# Reading a designed interface on a colicin D immunity protein domain

The target is a Colicin D immunity protein domain-containing protein from Pseudomonadota.

Target sequence: MMFNQEVRKRVTDLHIFLHKAERYLPECDDGDAFVTMVFDHFETKPQFLSNEECEEILLELWKAYKEGRLD

Starting binder sequence: MSRRRRRRRRRRRRRRRRRRRRLSGARRYYRLMLLLLYAFSRRDPELFYYFADRIDEAYEAALGAPNPEERLARLFARFTEMLERFRAAA

Computed backbone of the complex, before any changes:
């Protein structure tokens, strides 16, 4: 067992979630559509985040995308 | 001409919720740092995990200290500066 196992799981879950979610960014017209698209296609979310927290981070990802900060 | 409803009671509750956000503010800085790290390290997962571990350790330490939100706000500013320096060096 790695002694940072819980930390590793949280950051791994978030990384996977964001990486899969970003595939939908070019397909959406606005942040609300992006959040809906992600929740409609994903059965899981990072367990350490509430649904509201996941929505907030997805909206921030959308903002970064629109501002050109993801390239 | 009486109105049956007291509309003002429902509006007052929403304004008081902001006062209890001090600890959630610390958690918000934590999420923002992880998101910025993700955006910075999209092509280098090892970089993400290395700095994410450092951010998580700092978050846990801040929760044990006085004024965790203020402590994390300062860390966020230093983290942003560090990322800009890495970007400029590339």
């Amino acid at each position: 067992m790695m002694f940072n196992q819980e930390v590793r799981k949280r950051v791994t879950d978030l990384h996977i979630f964001l990486h899969k979610a970003e595939r939908y960014l070019p397909e959406c017209d606005d942040g609300d559509a992006f959040v809906t698209m992600v929740f409609d296609h994903f059965e899981t979310k990072p367990q350490f985040l509430s649904n509201e927290e996941c929505e907030e981070i997805l909206l921030e990802l959308w903002k970064a995308y629109k501002e050109g900060r993801l390239d | 001409m009486s109105r049956r409803r007291r509309r003002r009671r429902r509006r007052r509750r929403r304004r008081r919720r902001r006062r209890r956000r001090r600890l959630s503010g610390a958690r918000r800085y934590y999420r923002l740092m992880l998101l910025l790290l993700y955006a910075f390290s999209r092509r280098d997962p090892e970089l993400f995990y290395y700095f994410a571990d450092r951010i998580d350790e700092a978050y846990e330490a801040a929760l044990g200290a006085p004024n965790p939100e203020e402590r994390l706000a300062r860390l966020f500013a230093r983290f942003t500066e560090m990322l800009e320096r890495f970007r400029a060096a590339a």

Every structure and every verdict below is a prediction model's reading of the interface; none of it was measured in a lab.

## Helix 2 beside target Glu60 and Leu61

The first candidate carries one replacement, Leu32Arg, on binder helix 2. The starting complex has no trustworthy pose, so what Leu32 touches can't be said. The modelled interaction gets stronger, and Leu32Arg joins the working design. Arg32 now just grazes target Glu60. A positive side chain near a negative one is a plausible reason, though so light a contact may not be the whole story.

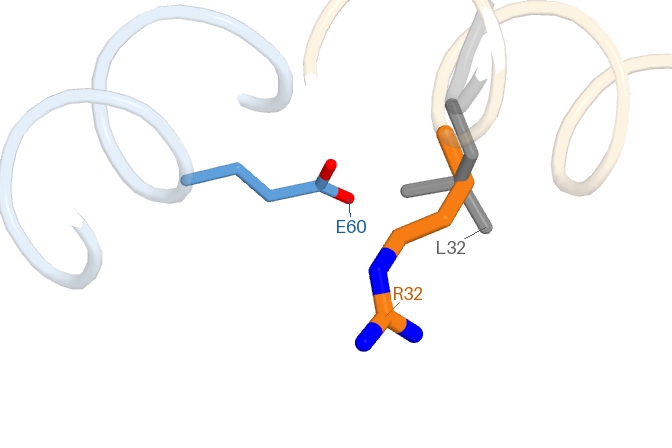
Leu32Arg on the binder, with the old side chain in gray, the new one in orange and target Glu60 in blue. Only one of the repeated predictions is pictured each time, with dashes for its possible hydrogen bonds; the text follows the consensus of the predictions, so the two can differ.

Next comes Leu35Ile, also on helix 2, where Leu35 packs against target Ile57, Glu60 and Leu61. This replacement is expected to hurt, and the working design keeps Leu35. The model no longer settles on a confident pose, so there are no new contacts to read. Leucine and isoleucine are equally greasy and similar in size, so the chemistry alone doesn't explain the drop.

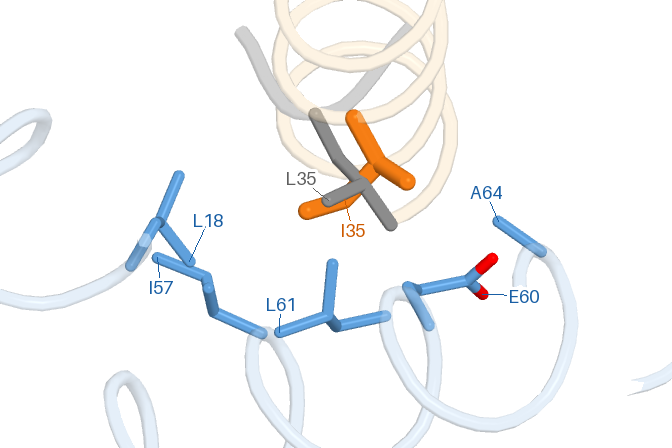
Leu35Ile on the binder, shown with target Leu18, Ile57, Glu60, Leu61 and Ala64.

## Helix 3 beside the target's first helix

This candidate pairs Leu23Met, in the loop before helix 2, with Asp53Leu on helix 3. Leu23 brushes target Glu53 and Glu56, while Asp53 forms a salt bridge with target Arg8. Predicted affinity is higher, and both replacements are carried forward. Met23 has no steady target contact, but Leu53 packs on target Phe3, Val7, Arg8 and Val11. Trading a charge for a greasy side chain probably suits this largely hydrophobic patch, though the two changes aren't separated here.

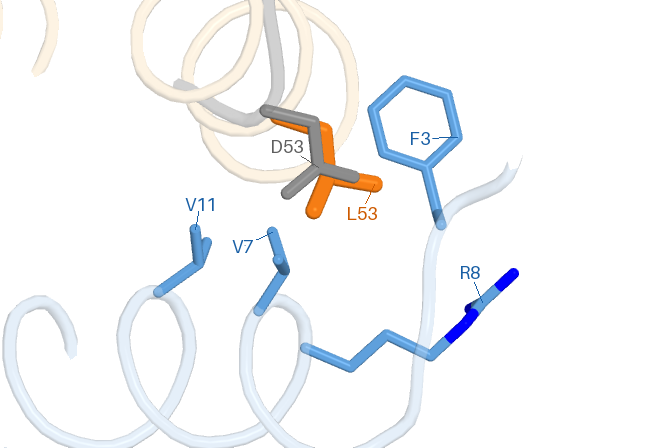
Asp53Leu on the binder, shown with target Phe3, Val7, Arg8 and Val11.

## Helix 1 and the far end of helix 2

Four replacements arrive together: Arg12His and Arg22Lys on helix 1, and Leu35Ile and Arg42Glu on helix 2. The two helix 1 arginines have no steady target contact. Leu35 packs on target Ile57, Glu60 and Leu61. Arg42 forms a salt bridge with target Glu22, packs on target Leu70 and uses its side chain to hydrogen-bond that residue's backbone. The result is a large predicted loss, with no confident pose left, and the working design is unchanged. Glu42 would put negative charge near negative Glu22, a likely contributor, but the bundle can't show how much each change matters.

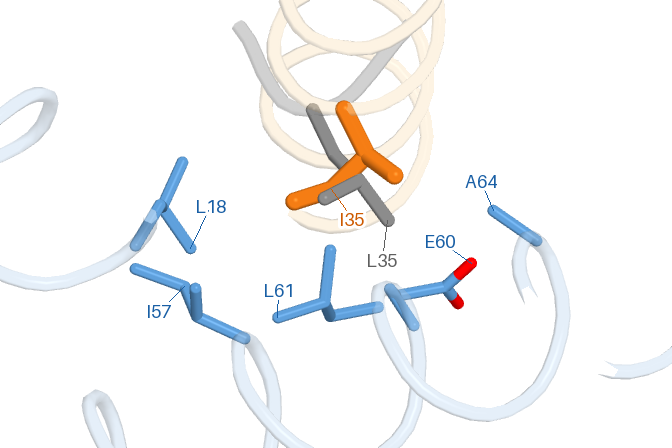
Leu35Ile on the binder, shown with target Leu18, Ile57, Glu60, Leu61 and Ala64.

Another candidate combines Arg12Phe and Arg18Lys on helix 1 with Leu35Tyr on helix 2. Again, neither arginine steadily touches the target, and Leu35 sits on Ile57, Glu60 and Leu61. Predicted affinity is much lower; none of the three is kept. The confident pose disappears here too. Tyrosine is bulkier and more polar than leucine, which may not suit this packed spot, but the helix 1 changes could share the blame.

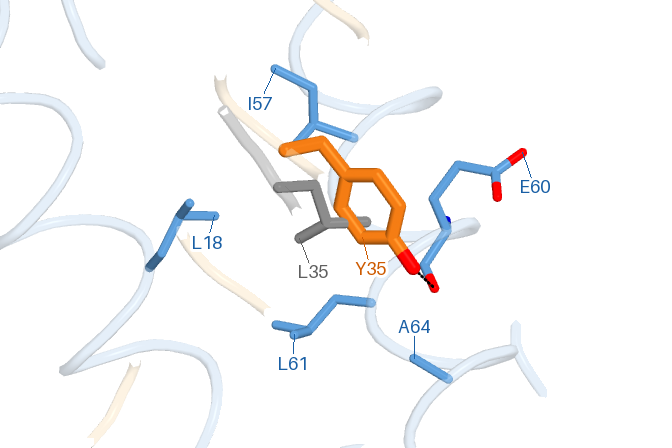
Leu35Tyr on the binder, shown with target Leu18, Ile57, Glu60, Leu61 and Ala64.

## Helix 4 and the middle of helix 2

Phe76Gln is a lone replacement on helix 4, where Phe76 has no steady contact with the target. It is expected to hurt badly, so Phe76 stays. Gln76 doesn't touch the target either, though binder Tyr38 stops packing on target Glu22. Perhaps the greasy phenylalanine helps hold the binder's own helices together, and polar glutamine does that less well.

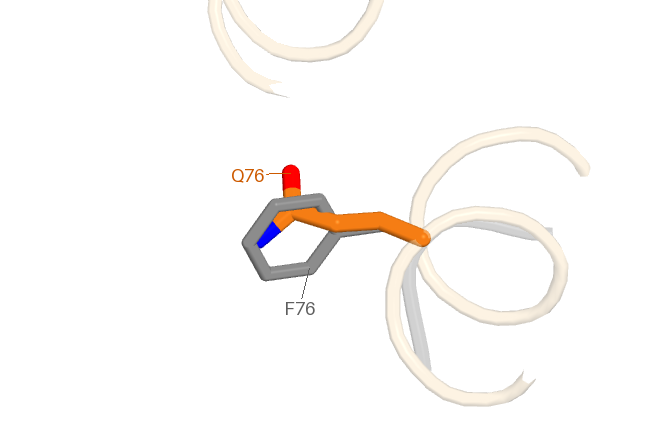
Phe76Gln on the binder, with no target residue close enough to be drawn.

The following candidate has Arg12Phe on helix 1 and Leu34Ile on helix 2. Arg12 makes no steady target contact; Leu34 packs on target Leu14. The modelled interaction gets far weaker, and the working design stands. Yet Ile34 still packs on Leu14, and Phe12 still reaches nothing. Elsewhere, Met23 gains packing on target Glu53 and Arg31 on Ile57, while Pro45 loses His15. These contacts don't account for so large a drop.

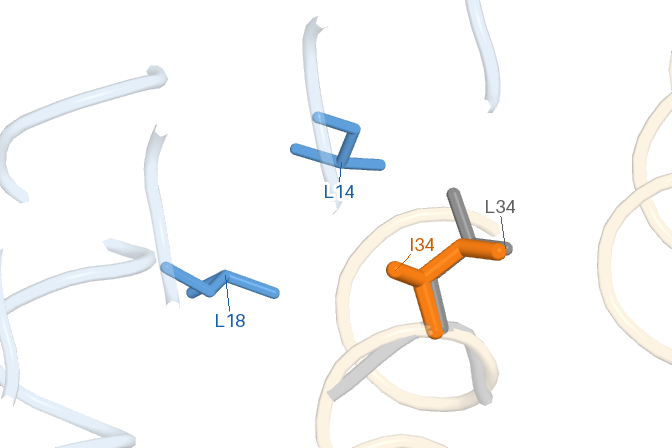
Leu34Ile on the binder, shown with target Leu14 and Leu18.

## Charged positions on helices 2 and 3

Asp56His is tested alone on helix 3. Asp56 packs on target Val7 and forms a salt bridge with target Arg10. The model predicts a loss, and Asp56 remains. His56 keeps the Val7 contact but not the salt bridge, and binder Tyr38 again loses its packing on Glu22. Giving up a negative charge beside a positive arginine is the likely cost.

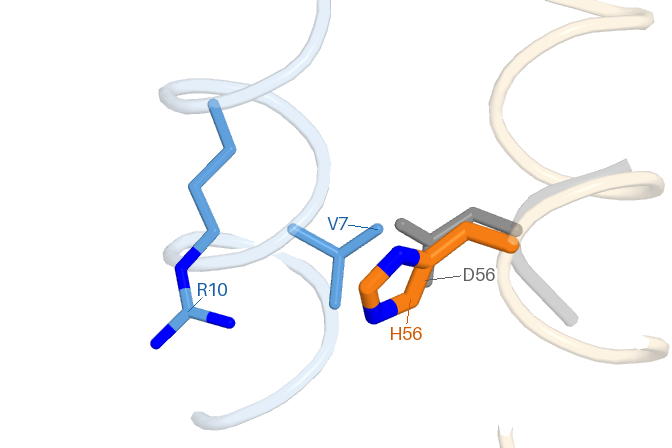
Asp56His on the binder, shown with target Val7 and Arg10.

Arg15Tyr on helix 1 is paired with Arg27Gln at the start of helix 2. Arg15 has no steady target contact, whereas Arg27 packs on and forms a salt bridge with target Glu53, and its side chain hydrogen-bonds the backbone of target Phe48. Together they bring a large predicted loss and no confident pose, so both arginines stay. Glutamine can still hydrogen-bond but carries no charge to pair with Glu53, which may matter; Arg15Tyr can't be ruled out as a cause.

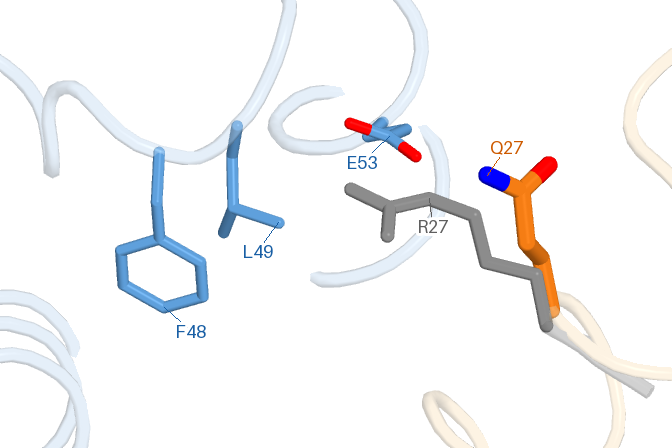
Arg27Gln on the binder, shown with target Phe48, Leu49 and Glu53.

## Helix 2 over target Phe48 and Ile57

Here the only replacement is Arg31Phe on helix 2. Arg31 packs on target Leu49 and Glu53 and forms salt bridges with Glu53 and Glu56. Predicted affinity is higher, and Phe31 enters the working design. It packs on target Leu14, Phe48, Leu49 and Ile57, a greasy group that an aromatic side chain plausibly suits better than a charged one. Nearby, binder Arg28 picks up a salt bridge with Glu56, so some charge pairing survives.

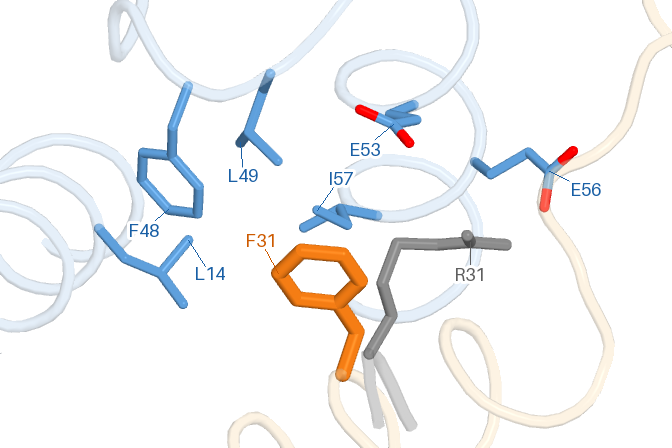
Arg31Phe on the binder, shown with target Leu14, Phe48, Leu49, Glu53, Glu56 and Ile57.

Pro45Lys sits at the start of helix 3, where Pro45 lightly touches target His15. The prediction is essentially level, and Pro45 is retained. Lys45 packs more fully on His15, but the pose shifts and binder Tyr49 loses its hydrogen bond to that same histidine. One contact may simply offset the other.

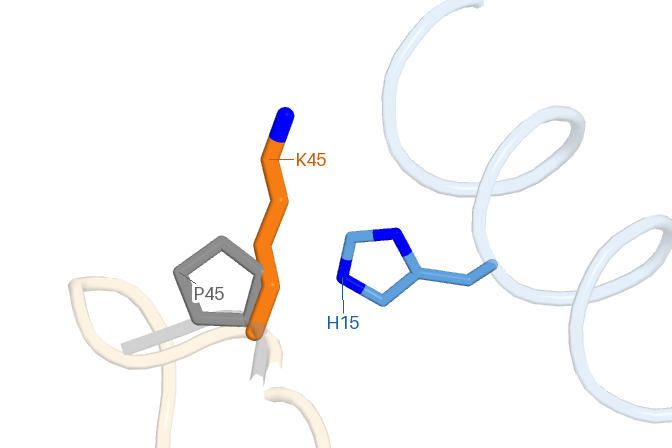
Pro45Lys on the binder, shown with target His15.

Two helix 2 replacements come next, Phe31Val and Tyr38Leu. Phe31 covers target Leu14, Phe48, Leu49 and Ile57. Tyr38 packs on target His15, Leu18, Glu22 and Leu61, and its side chain hydrogen-bonds Glu22 and the backbone of His19. A large predicted loss follows, the confident pose vanishes, and the working design keeps both aromatics. Valine is smaller than phenylalanine, and leucine can't form tyrosine's hydrogen bonds; either loss, or both, could be responsible.

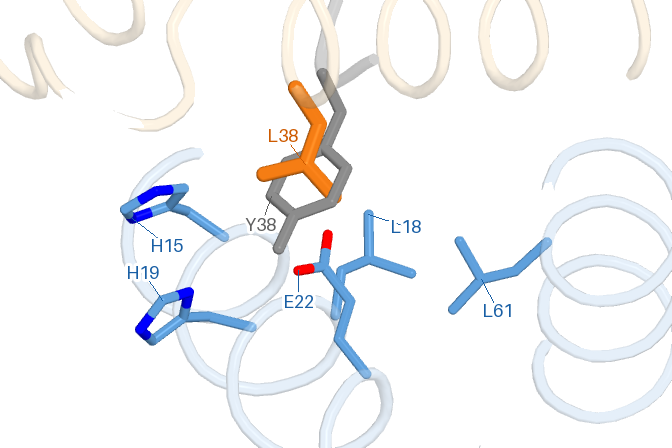
Tyr38Leu on the binder, shown with target His15, Leu18, His19, Glu22 and Leu61.

## Helix 3 across target Val11 and His15

This candidate joins Arg15Leu on helix 1, Met23Pro in the loop and Tyr49Met on helix 3. Arg15 lacks a steady contact, Met23 packs on target Glu53 and Glu56, and Tyr49 packs on target Val11, Thr12 and His15 while hydrogen-bonding His15. Predicted affinity barely moves, so nothing is carried forward. Leu15 reaches target Asn51, Pro23 only skims the two glutamates, and Met49 holds Val11 and Thr12 but lets go of His15. Gains and losses may cancel.

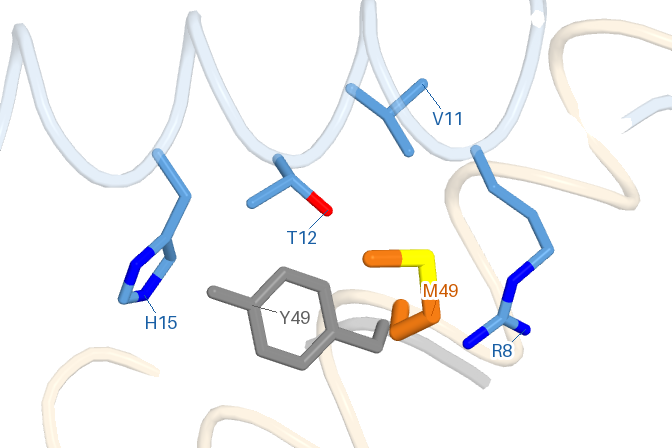
Tyr49Met on the binder, shown with target Arg8, Val11, Thr12 and His15.

Leu35Ile on helix 2 now comes with Phe48Tyr and Asp56His on helix 3. Leu35 packs on target Leu18, Ile57, Glu60 and Leu61; Phe48 packs on Val11 and His15; Asp56 packs on Val7 and has its salt bridge with Arg10. The set is expected to help, and all three are kept. Ile35 preserves Leu35's contacts, and Tyr48 stays on His15 while its side chain hydrogen-bonds the backbone of Val11. His56 loses the salt bridge. Tyrosine's added polar group may help, but the credit can't be divided.

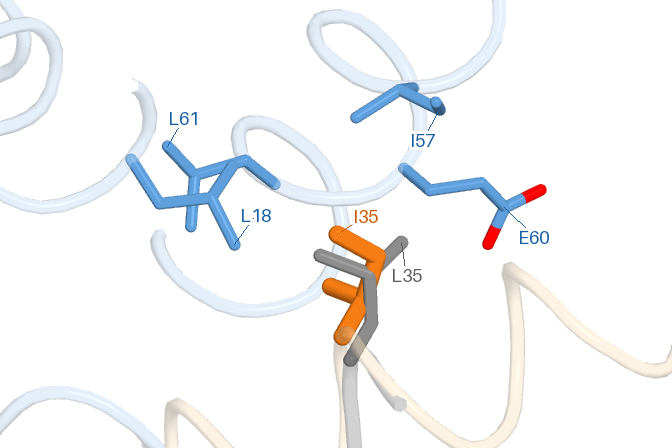
Leu35Ile on the binder, shown with target Leu18, Ile57, Glu60 and Leu61.

Leu53Asn returns to helix 3 as a single replacement; Leu53 is packing on target Arg8. The modelled interaction gets much weaker, and Leu53 stays. Asn53 only skims Val7, Arg8 and Val11. A smaller, polar side chain probably covers this patch poorly.

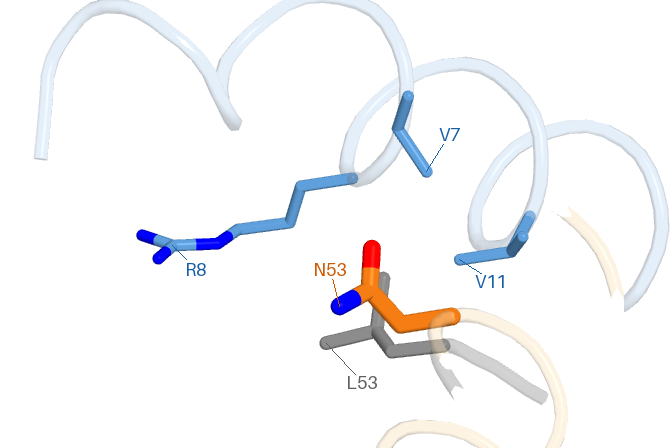
Leu53Asn on the binder, shown with target Val7, Arg8 and Val11.

## Helices 2 and 3 together

Leu34Met, Leu37Ala and Ser41Arg on helix 2 are combined with Glu60Gln on helix 3. Leu34 packs on target Leu14; the other three have no steady target contact. The model predicts a gain, and all four replacements are carried forward. Met34 keeps Leu14, Ala37 still touches nothing, and binder Gln60 grazes target Arg10. Arg41 forms a salt bridge with target Glu22, and its side chain hydrogen-bonds the backbone of Leu70. That new charge pair is a reasonable explanation, but the pose also shifts, so it remains one candidate cause among several.

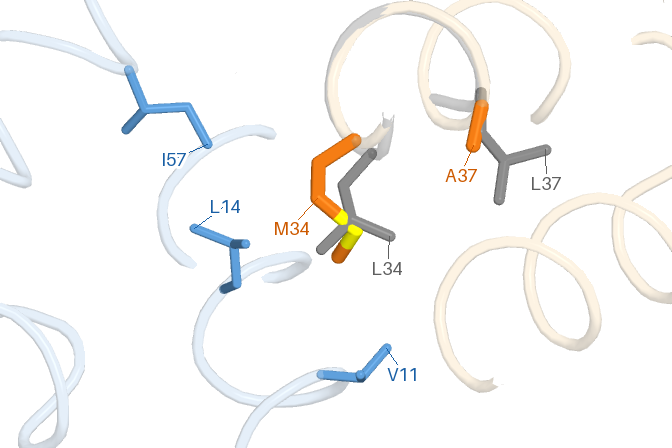
Leu34Met and Leu37Ala on the binder, shown with target Val11, Leu14 and Ile57.

Arg54Gln is a single replacement on helix 3, where Arg54 packs on target Phe3. There is no real change in predicted affinity, and Arg54 stays. Gln54 packs on Phe3 as well, which suggests that the positive charge matters little here.

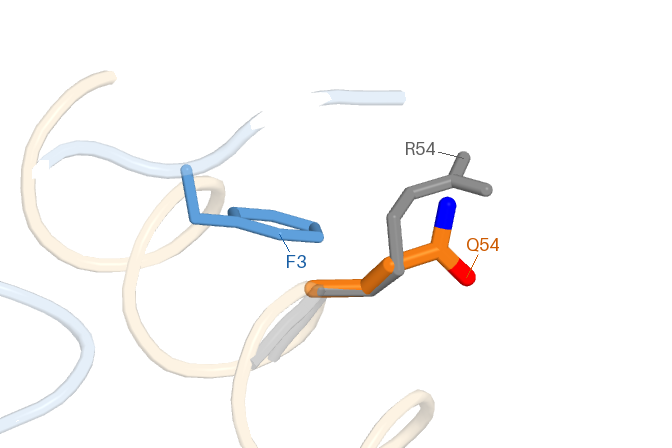
Arg54Gln on the binder, shown with target Phe3.

Arg8Asp and Arg18Leu on helix 1 accompany Glu57Ala on helix 3. The arginines have no steady target contact, while Glu57 packs on target Phe3 and Val7. The outcome is again about even, and the working design is left alone. Ala57 keeps Phe3 but drops Val7, so the smaller side chain seems to cost little in this setting.

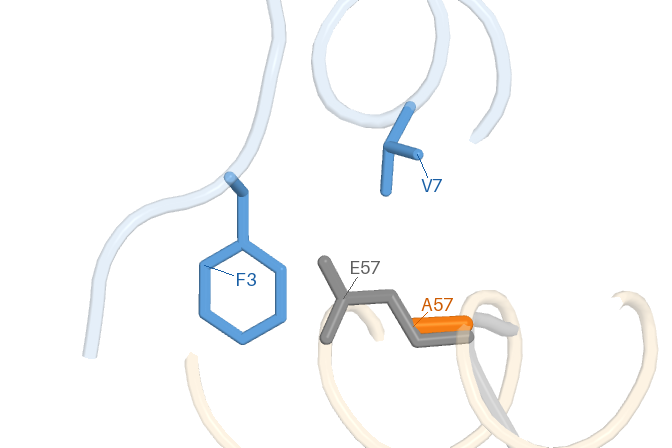
Glu57Ala on the binder, shown with target Phe3 and Val7.

## The resulting complex

The best design is the one that gained Leu34Met, Leu37Ala, Ser41Arg and Glu60Gln. Its predicted interaction is far stronger than the starting design's, and its modelled interface is confident.

Final binder sequence: MSRRRRRRRRRRRRRRRRRRRRMSGARRYYFRMMILAYAFRRRDPELYYYFALRIHEAYQAALGAPNPEERLARLFARFTEMLERFRAAA

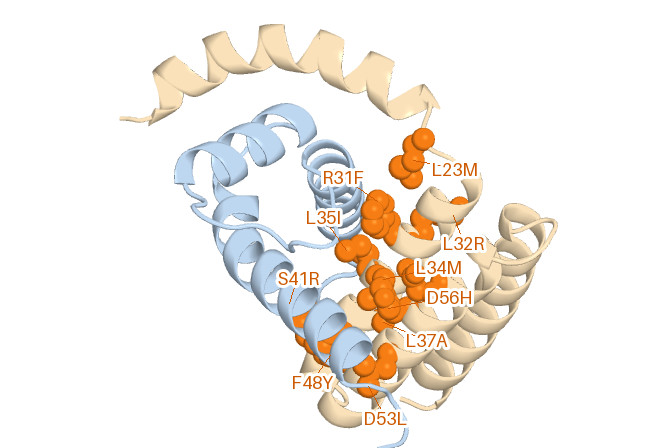
The whole final complex, with the target in pale blue, the binder in pale orange and the side chains that differ from the start as orange spheres.

## What this target wants from a binder

The predictions favor a greasy helix 2 face with charge around it. Position 31 favors a large aromatic: phenylalanine beats arginine on its own, while valine fails alongside another change. Position 35 needs an aliphatic side chain over Leu18, Ile57 and Leu61, though isoleucine is accepted only in the later background. Tyrosine at 38 combines packing with hydrogen bonds and looks worth keeping, although its loss was never tested alone.

Around that face, arginines suit the target's acids: Arg27 at Glu53 and Glu56, Arg32 at Glu60, Arg41 at Glu22, and Arg20 on helix 1 at Asp32. Only Arg32 has support from a single replacement.

On helix 3, position 53 wants leucine against Phe3, Val7, Arg8 and Val11; asparagine is a clear step down. Position 56 is less settled, since histidine hurts alone yet sits in the final design. Positions 45 and 54 tolerate change.

The things to avoid are polar side chains at 53, negative charge near Glu22, and trading away Phe76, which appears to matter without touching the target at all.